The site on this SCP2 domain-containing protein, from a Gammaproteobacteria bacterium, poses a mixed chemical problem. Its largely helical surface sets leucine, valine, methionine and aromatic side chains among arginines and aspartates, so a binder has to cover nonpolar groups without leaving nearby charges short of partners. Every structure and outcome here is a computed prediction, untested by experiment.

Target sequence: MDELIAAINDDPELQRRGRYYTCQLKLVVGDRNVMFSVENGQLARIDTDVTIDPDGITLAADADAWRRHRESLPAPGFHDIAAMQDQGHLSISGDVVRWLSNMGYVRGLVKHWSRSDVCSP

The starting design is a helical minibinder of 66 residues: MTRRERFFRYLRRIFRNDPEFQQSVDELESDEEDDEDYEYLKRQLRKYFRTHPGDDEDERDLMRFL

A model of the two together, with the target as the first chain:
């Protein structure tokens, strides 16, 4: 996990995309989760016992849905987070406008995760 | 003016007091080849305004456009 966070924080394109992003991000993989704070494009892991802020973003899917997305050539409906949400494989909760403002950063984060050997939080 | 250009023009007027969203709108509009994001954005905003109705004339025009 620490190596993945470092890779995300070292990506200059993600630093640019997340420059104005200041909120919490939660990833739910089945019954496990990890929570992050984002401060001006800098990702840090935070305690999962903390209640997420109301404007924080949660991406939730079961492990099989995330596995299909992380494959090298994902099938249609699993190729993109927005497609997964449209088909009911993934839920996005939090403020919709904040999600739409920052979805480019979040997509880039998930792409780094997909290329890593981290399977689950 | 194209439908895509009109859509983003409505968004800039409706969300004129949200500078974080305005920067995202500029980035999304400049990616002319990504019709999936444009259609996704339309679906999400239709849902958003259905649950957050207001009296804004631009908002009403956008909802008719969508």
């Amino acid at each position: 996990m620490d190596e993945l966070i470092a890779a995300i924080n070292d990506d200059p394109e993600l630093q640019r995309r997340g420059r104005y992003y200041t909120c919490q991000l939660k990833l739910v993989v089945g019954d496990r989760n990890v929570m992050f704070s984002v401060e001006n494009g800098q990702l840090a892991r935070i305690d999962t016992d903390v209640t997420i802020d109301p404007d924080g973003i949660t991406l939730a899917a079961d492990a099989d849905a995330w596995r299909r997305h992380r494959e090298s050539l994902p099938a249609p409906g699993f190729h993109d987070i927005a497609a997964m949400q449209d088909q009911g494989h993934l839920s996005i909760s939090g403020d919709v406008v904040r999600w739409l403002s920052n979805m480019g950063y979040v997509r880039g984060l998930v792409k780094h995760w997909s290329r890593s050997d981290v399977c689950s939080p | 003016m194209t439908r895509r250009e009109r859509f983003f023009r409505y968004l800039r007027r409706i969300f004129r007091n949200d500078p974080e969203f305005q920067q995202s709108v500029d980035e999304l509009e400049s990616d002319e080849e990504d019709d999936e994001d444009y259609e996704y954005l339309k679906r999400q905003l239709r849902k958003y305004f259905r649950t957050h109705p207001g009296d804004d004339e631009d908002e009403r025009d956008l909802m008719r456009f969508l």

Each step mutates the template, meaning the best design so far, and is compared with it. Mutated residues always belong to the binder, and their partners are marked as the target's.

## Step 1: Phe15, Gln23 and Tyr40

The mutations are Phe15 to Trp, Gln23 to Trp and Tyr40 to Phe. Phe15 touches target Val97, and Gln23 target Tyr20. Tyr40 lies against target Ala82, Leu100 and Met103 and hydrogen-bonds to Gln85 and Trp99. The combination is predicted to be neutral, and the template stays.

Trp15 additionally reaches target Leu100, and Trp23 target Arg17. Phe40 loses the hydrogen bonds but nestles among target Ile81, Ala82, Trp99, Met103 and Arg107. Added packing may offset the lost polar contacts.

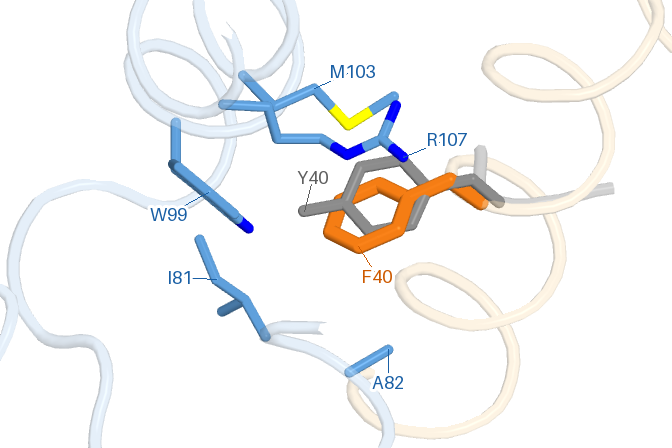
Tyr40 to Phe near target Ala82, Trp99 and Met103, with the old side chain gray, the new one orange and target residues blue. Throughout, dashed lines are the polar contacts of just the one model drawn; the text goes by what most predictions agree on, which may be fewer bonds.

## Step 2: Gln23, Asp37 and Tyr40

This step combines Gln23 to Asn, Asp37 to Leu and Tyr40 to Pro. Asp37 forms a salt bridge with target Arg107, though close to the like-charged Asp80; the other positions have the partners just described. The design ranks far worse and is dropped.

No reliable binding arrangement emerges. Proline is a likely culprit, since it removes the aromatic ring and cannot donate the backbone hydrogen bond that helix 3 needs.

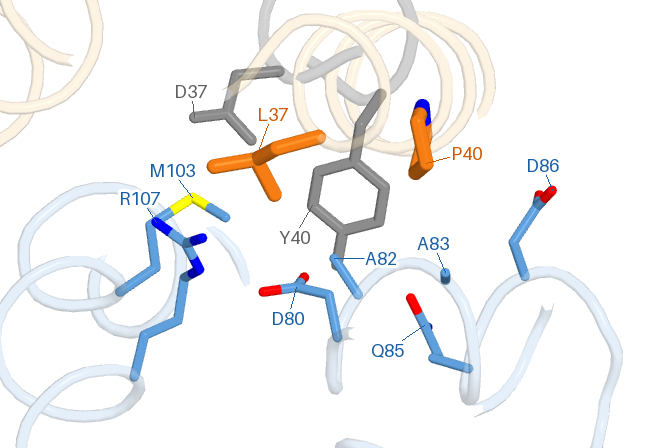
Tyr40 to Pro and Asp37 to Leu, with target Asp80, Gln85, Met103 and Arg107.

## Step 3: Asp18 and Glu20

Asp18 to Glu and Glu20 to Gln alter the acids that pair with target Arg98. Glu20 also touches target Ser101 and hydrogen-bonds to Asn102. The calculation disfavors the change.

Glu18 finds no stable partner, while Gln20 hydrogen-bonds to target Arg98 and the Tyr20 backbone. Both salt bridges are gone, and a neutral amide is probably a poor substitute beside arginine.

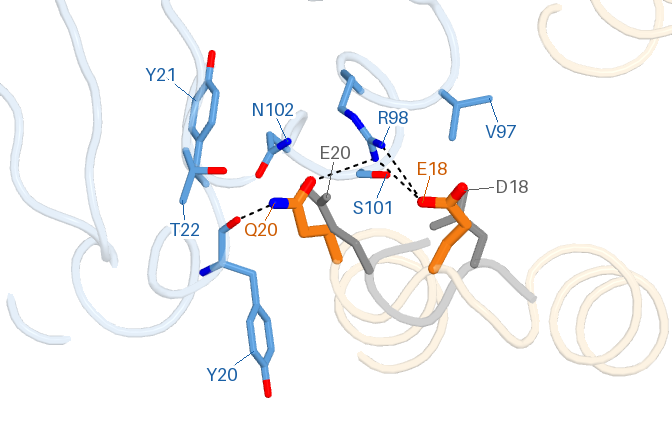
Glu20 to Gln and Asp18 to Glu, with target Tyr20, Arg98 and Asn102.

## Step 4: Gln23, Ser24 and Leu41

Next come Gln23 to His, Ser24 to Ala and Leu41 to Met. Gln23 rests on target Tyr20. Ser24 touches target Ser101 and hydrogen-bonds to the backbone of Leu100, whose side chain meets the binder's Leu41. This design ranks better and becomes the template.

His23 keeps target Tyr20 and adds hydrogen bonds to the backbone of Arg16 and Arg17. Ala24 gives up its hydrogen bond but stays on target Ser101, and Met41 still covers Leu100. The new histidine bonds and alanine's preference for helices could both contribute.

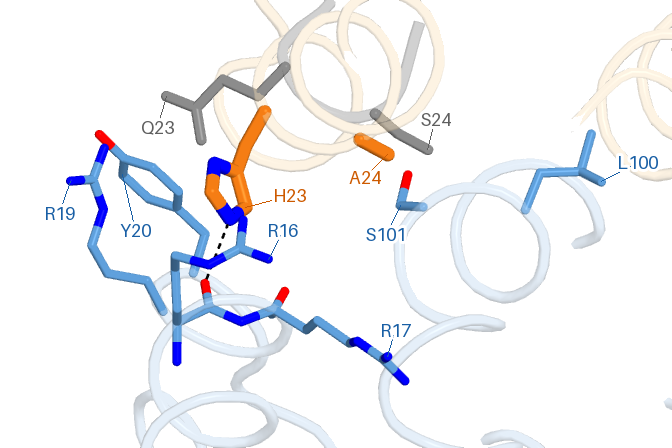
Gln23 to His and Ser24 to Ala, with target Arg16, Arg17, Tyr20 and Ser101.

## Step 5: Phe21 and Phe65

Phe21 to Met replaces a helix 2 ring lying against target Val97 and Ser101, while Phe65 to Leu changes a helix 4 residue outside the interface. The pair is predicted to be beneficial and is carried forward.

Met21 hydrogen-bonds through its backbone to target Ser101, and Leu65 remains out of contact. A flexible side chain may let helix 2 settle more comfortably, although an effect of Leu65 on the fold cannot be excluded.

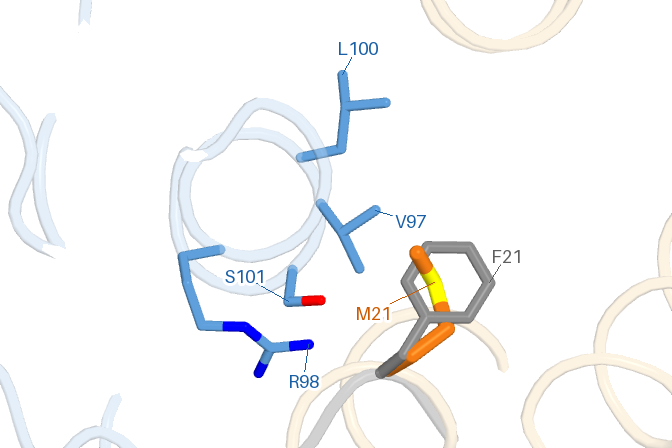
Phe21 to Met, with target Val97, Leu100 and Ser101.

## Step 6: Asp18, Glu20 and Asp37

Asp18 to Glu and Glu20 to Gln return, joined by Asp37 to Glu. Asp18 and Glu20 pair with target Arg98, and Glu20 now also contacts target Tyr20, Tyr21, Thr22 and Asn102. Asp37 meets target Met103 and Arg107. The result ranks worse than the template.

Glu37 preserves its contacts, but both salt bridges to target Arg98 vanish again. The repetition suggests that this arginine needs a well-placed acid, without separating positions 18 and 20.

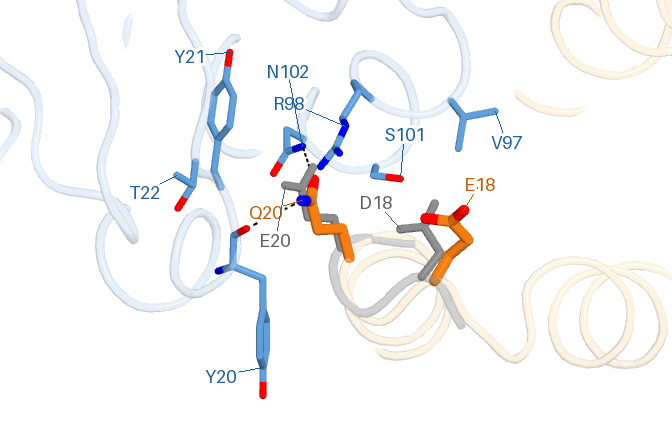
Glu20 to Gln and Asp18 to Glu, with target Tyr20, Thr22, Arg98 and Asn102.

## Step 7: Pro19, Glu27 and Tyr40

Here the mutations are Pro19 to Trp, Glu27 to Ser and Tyr40 to Glu. Pro19 touches target Tyr20, Glu27 forms a salt bridge with target Arg16, and Tyr40 covers the target patch around Met103. The calculation strongly disfavors them.

The binder shifts position. Trp19 retains target Tyr20, Ser27 manages only a hydrogen bond to Arg16, and Glu40 touches just Met103 and Arg107. A carboxylate probably suits this largely nonpolar patch much less than a ring does.

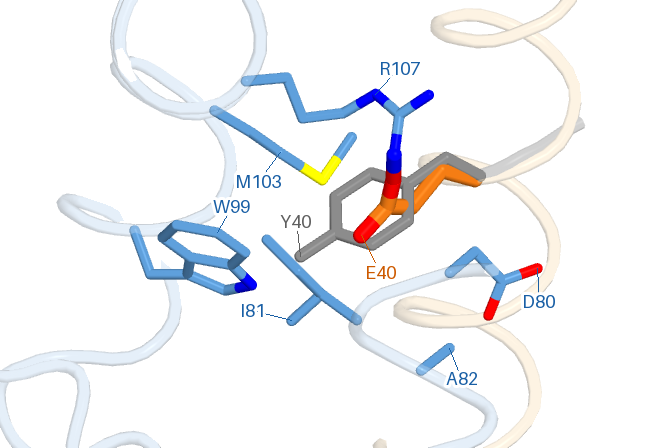
Tyr40 to Glu, with target Ala82, Trp99, Met103 and Arg107.

## Step 8: Asp18, Met21 and Ala24

Asp18 to Phe, Met21 to Lys and Ala24 to Ser act on a partner of target Arg98 and the two residues meeting target Ser101. Together they are predicted to be highly deleterious.

Phe18 lands on target Leu100 and Ser101 as the binder moves, Lys21 and Ser24 lose touch, and the binder's Glu20 loses much of its packing. Replacing an acid and adding a positive charge near target Arg98 may dislodge helix 2.

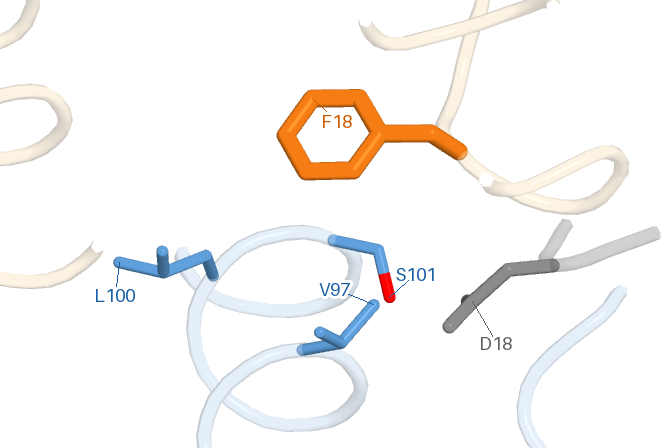
Asp18 to Phe, with target Val97, Leu100 and Ser101.

## Step 9: Pro19, Glu27 and Met41

Pro19 to Gly, Glu27 to Arg and Met41 to Gln change the residues facing target Tyr20, Arg16 and Leu100, respectively. The design ranks far worse.

Gly19 loses its contact. Arg27 lies against target Arg17 and Tyr20 with no salt bridge, and Gln41 brings a polar amide to Leu100. Charge reversal among arginines is a plausible cost, as is poorer nonpolar coverage.

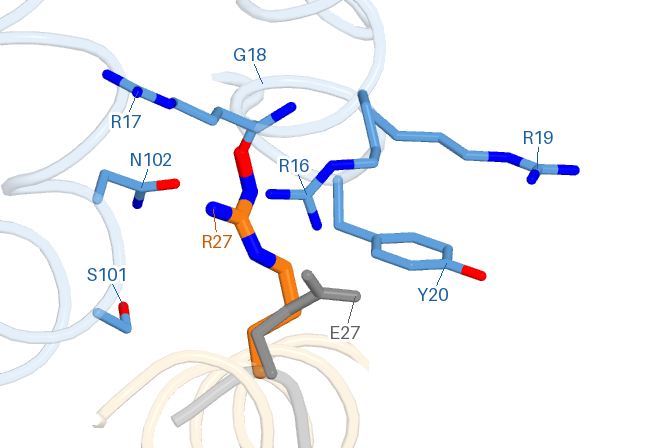
Glu27 to Arg, with target Arg16, Arg17 and Tyr20.

## Step 10: Glu20, Asp37 and Leu45

This step makes Glu20 to Arg, Asp37 to Glu and Leu45 to Arg. Glu20 pairs with target Arg98, Asp37 with target Arg107, and Leu45 touches target Leu100. The calculation disfavors the set by a wide margin.

The binder can no longer be placed with confidence. Glu37 kept its contacts in step 6, so suspicion falls on the new arginines, one facing a like charge and the other a hydrophobic side chain.

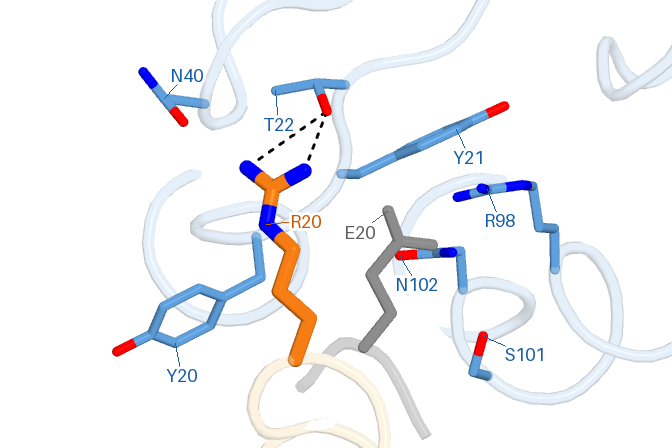
Glu20 to Arg, with target Tyr20, Arg98 and Asn102.

## Step 11: Arg43 and Leu45

Arg43 to Tyr and Leu45 to Ala both lie in helix 3, where Arg43 forms a salt bridge with target Asp86 and Leu45 meets target Leu100. The predicted effect is deleterious.

Neither replacement holds a contact. Tyrosine lacks the charge and alanine the reach, and either loss could account for the decline.

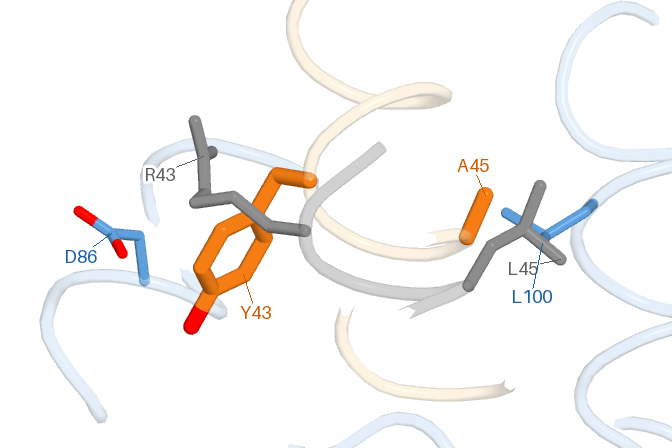
Arg43 to Tyr and Leu45 to Ala, with target Asp86 and Leu100.

## Step 12: Arg4 and Gln44

Arg4 to Lys lies outside the interface, and Gln44 to Lys replaces a residue resting on target Leu100. The design ranks about the same, so neither is kept.

Lys4 makes no contact. Lys44 stays on target Leu100 and adds a salt bridge to Asp86. That bridge may be worth little because the binder's Arg43 already pairs with this acid.

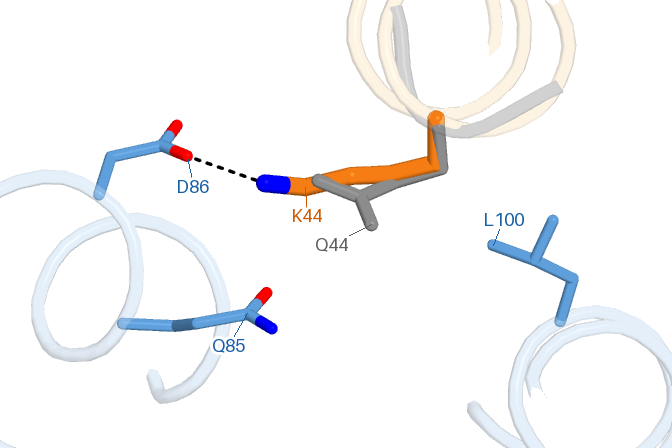
Gln44 to Lys, with target Gln85, Asp86 and Leu100.

## Step 13: Phe15, Glu27 and Gln44

Gln44 to Lys now comes with Phe15 to Tyr and Glu27 to Asp. The old residues contact target Leu100, Val97 and Arg16, respectively. The calculation favors this combination, and all three mutations enter the template.

Tyr15 and Asp27 keep their partners, Lys44 again reaches target Asp86, and the binder's His23 gains packing against target Arg17. Given step 12, the benefit probably involves Tyr15 or Asp27; the shorter acid may seat helix 2 more snugly.

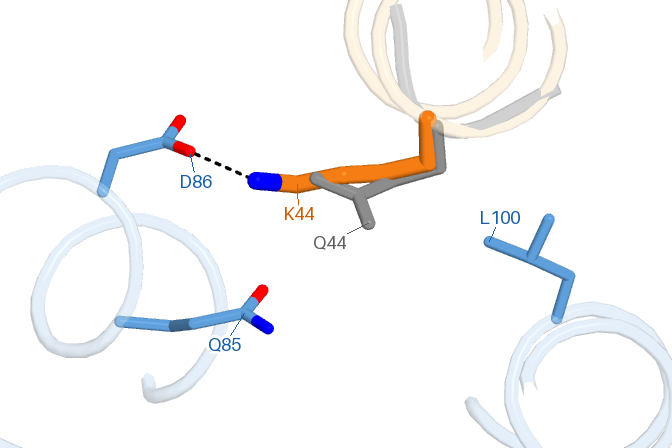
Gln44 to Lys, with target Gln85, Asp86 and Leu100.

## Step 14: Phe8, Gln22 and Arg64

Phe8 to Leu, Gln22 to Leu and Arg64 to Ser affect residues with no lasting target contact. The design ranks worse.

The replacements make no contact either, but the binder's Asp37 leaves target Met103 and approaches the like-charged Asp80. The cause is unclear, though altered packing within the binder is possible.

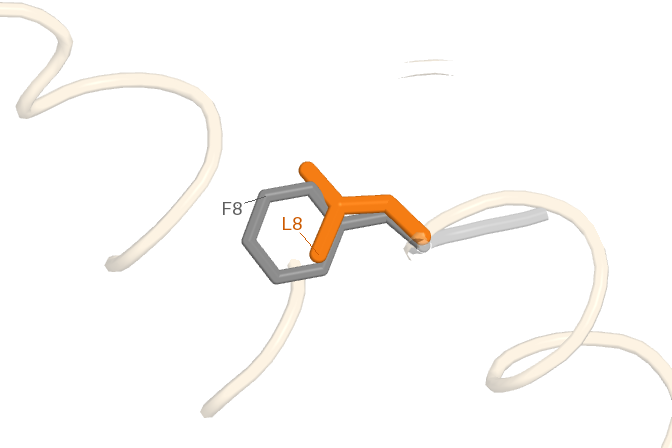
Phe8 to Leu, with no target residue near enough to draw.

## Step 15: Val25, Glu33 and Tyr38

Val25 to Ala, Glu33 to Leu and Tyr38 to Ile also start from residues that do not hold the target. A strongly deleterious effect is predicted.

Leu33, in a loop, only grazes target Arg107, and the other two stay clear. The binder's Pro19 loses target Tyr20, and His23 loses Arg17. These mutations may disturb how helices 2 and 3 are held together.

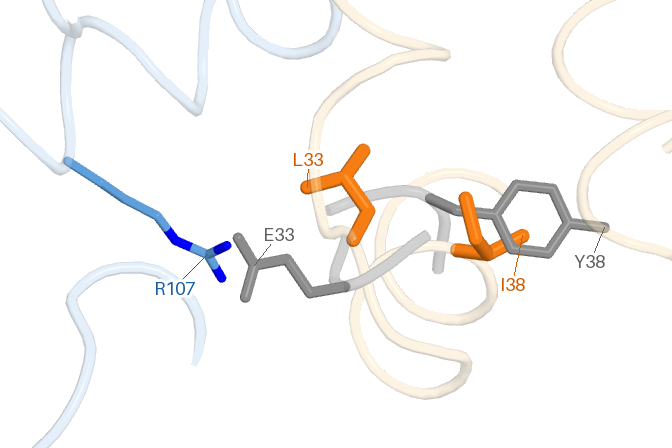
Glu33 to Leu and Tyr38 to Ile, with target Arg107.

## Step 16: Glu20, Leu45 and Tyr48

The mutations are Glu20 to Asp, Leu45 to Ile and Tyr48 to Glu. Glu20 spans target Tyr20, Tyr21, Arg98 and Asn102, Leu45 touches target Leu100, and Tyr48 covers target Val96 and Val97. They are disfavored by the calculation.

The binder shifts, leaving Asp20 just brushing target Tyr20 and Asn40. Ile45 keeps target Leu100, while Glu48 retains only Val96. Aspartate may be too short for glutamate's network, and an acid is a poor cover for valines.

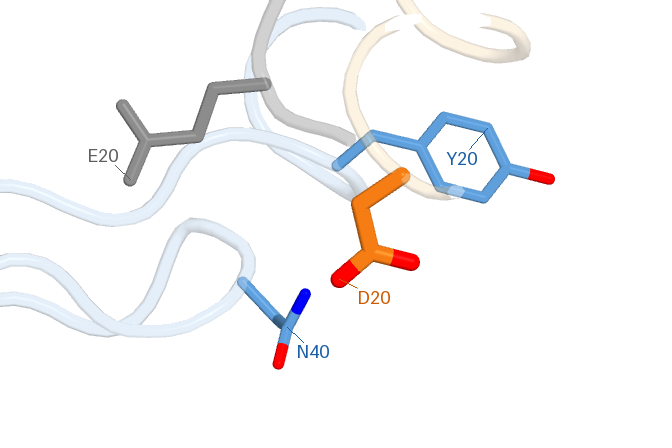
Glu20 to Asp, with target Tyr20 and Asn40.

## Step 17: His23 and Leu45

His23 to Asp replaces a ring that touches target Arg17 and Tyr20 and hydrogen-bonds to the Arg16 backbone. Leu45 to Tyr enlarges a neighbor of target Leu100. The pair ranks far worse.

Asp23 keeps target Tyr20 and gains a salt bridge to Arg19, but loses the backbone bond and Arg17. Tyr45 still touches target Leu100. The new charge pair may not repay what histidine supplied, or tyrosine may crowd its position.

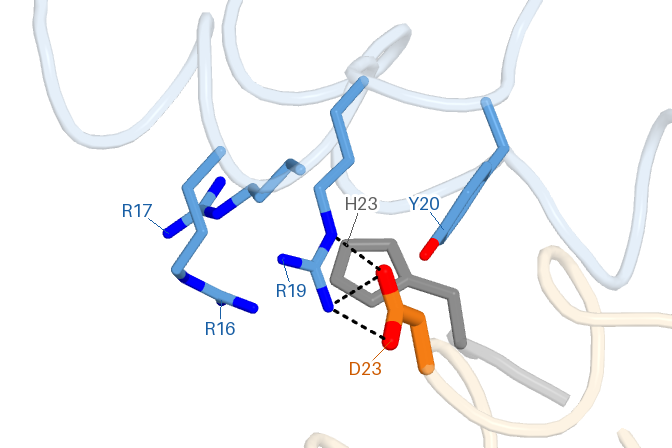
His23 to Asp, with target Arg16, Arg17, Arg19 and Tyr20.

## Step 18: Arg4 and Glu33

Arg4 to Lys and Glu33 to Leu change residues without a persistent target partner. The calculation strongly disfavors the pair.

Lys4 stays clear and Leu33 reaches target Met103, but the binder's Pro19, Glu20 and His23 all lose contacts. Lys4 was tolerated in step 12, whereas Leu33 also featured in step 15, making it the likelier cause. Its new hydrophobic contact may pull the binder out of alignment.

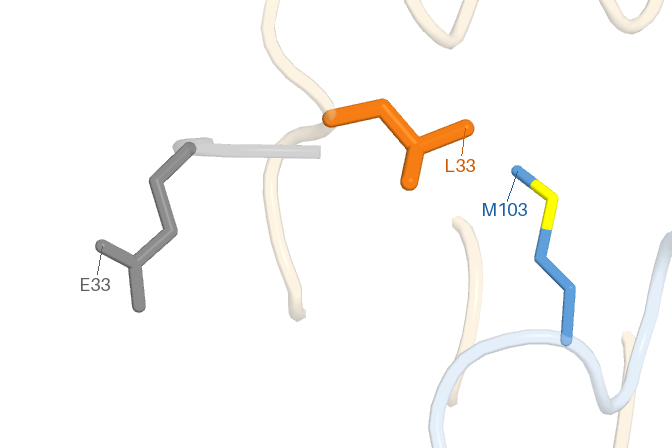
Glu33 to Leu, with target Met103.

## What this target wants

The best design comes from step 13 and includes the mutations of steps 4 and 5. It ranks far better than the start, with a confidently predicted interface.

Final sequence: MTRRERFFRYLRRIYRNDPEMQHAVDDLESDEEDDEDYEYMKRKLRKYFRTHPGDDEDERDLMRLL

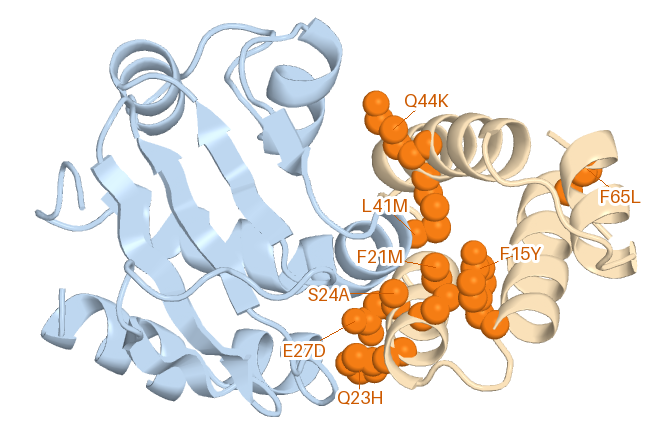
The final complex, with the target pale blue, the binder pale orange and side chains that differ from the start as orange spheres.

The predictions favor acids facing the target's arginines: Asp18 and Glu20 for Arg98, Asp27 for Arg16, and Asp37 for Arg107. Length appears to matter, with glutamate preferred at binder position 20. The target's Asp86 takes the opposite charge, from Arg43 and Lys44. Along helix 2, the binder's Pro19 and His23 meet target Tyr20, the histidine also bonds to the target backbone, and a small Ala24 fits against target Ser101.

For the nonpolar surface, the predictions favor an aromatic ring at binder position 40 over target Ala82 and Met103, Met41 and Leu45 around target Leu100, and Tyr15 and Tyr48 over the target's valines.

They argue against proline at binder position 40, charges replacing that nonpolar cover, positive residues facing the arginines, and leucine at loop position 33. Because the mutations came in groups, these preferences remain inferences, and an extra contact alone is no guarantee of better predicted binding.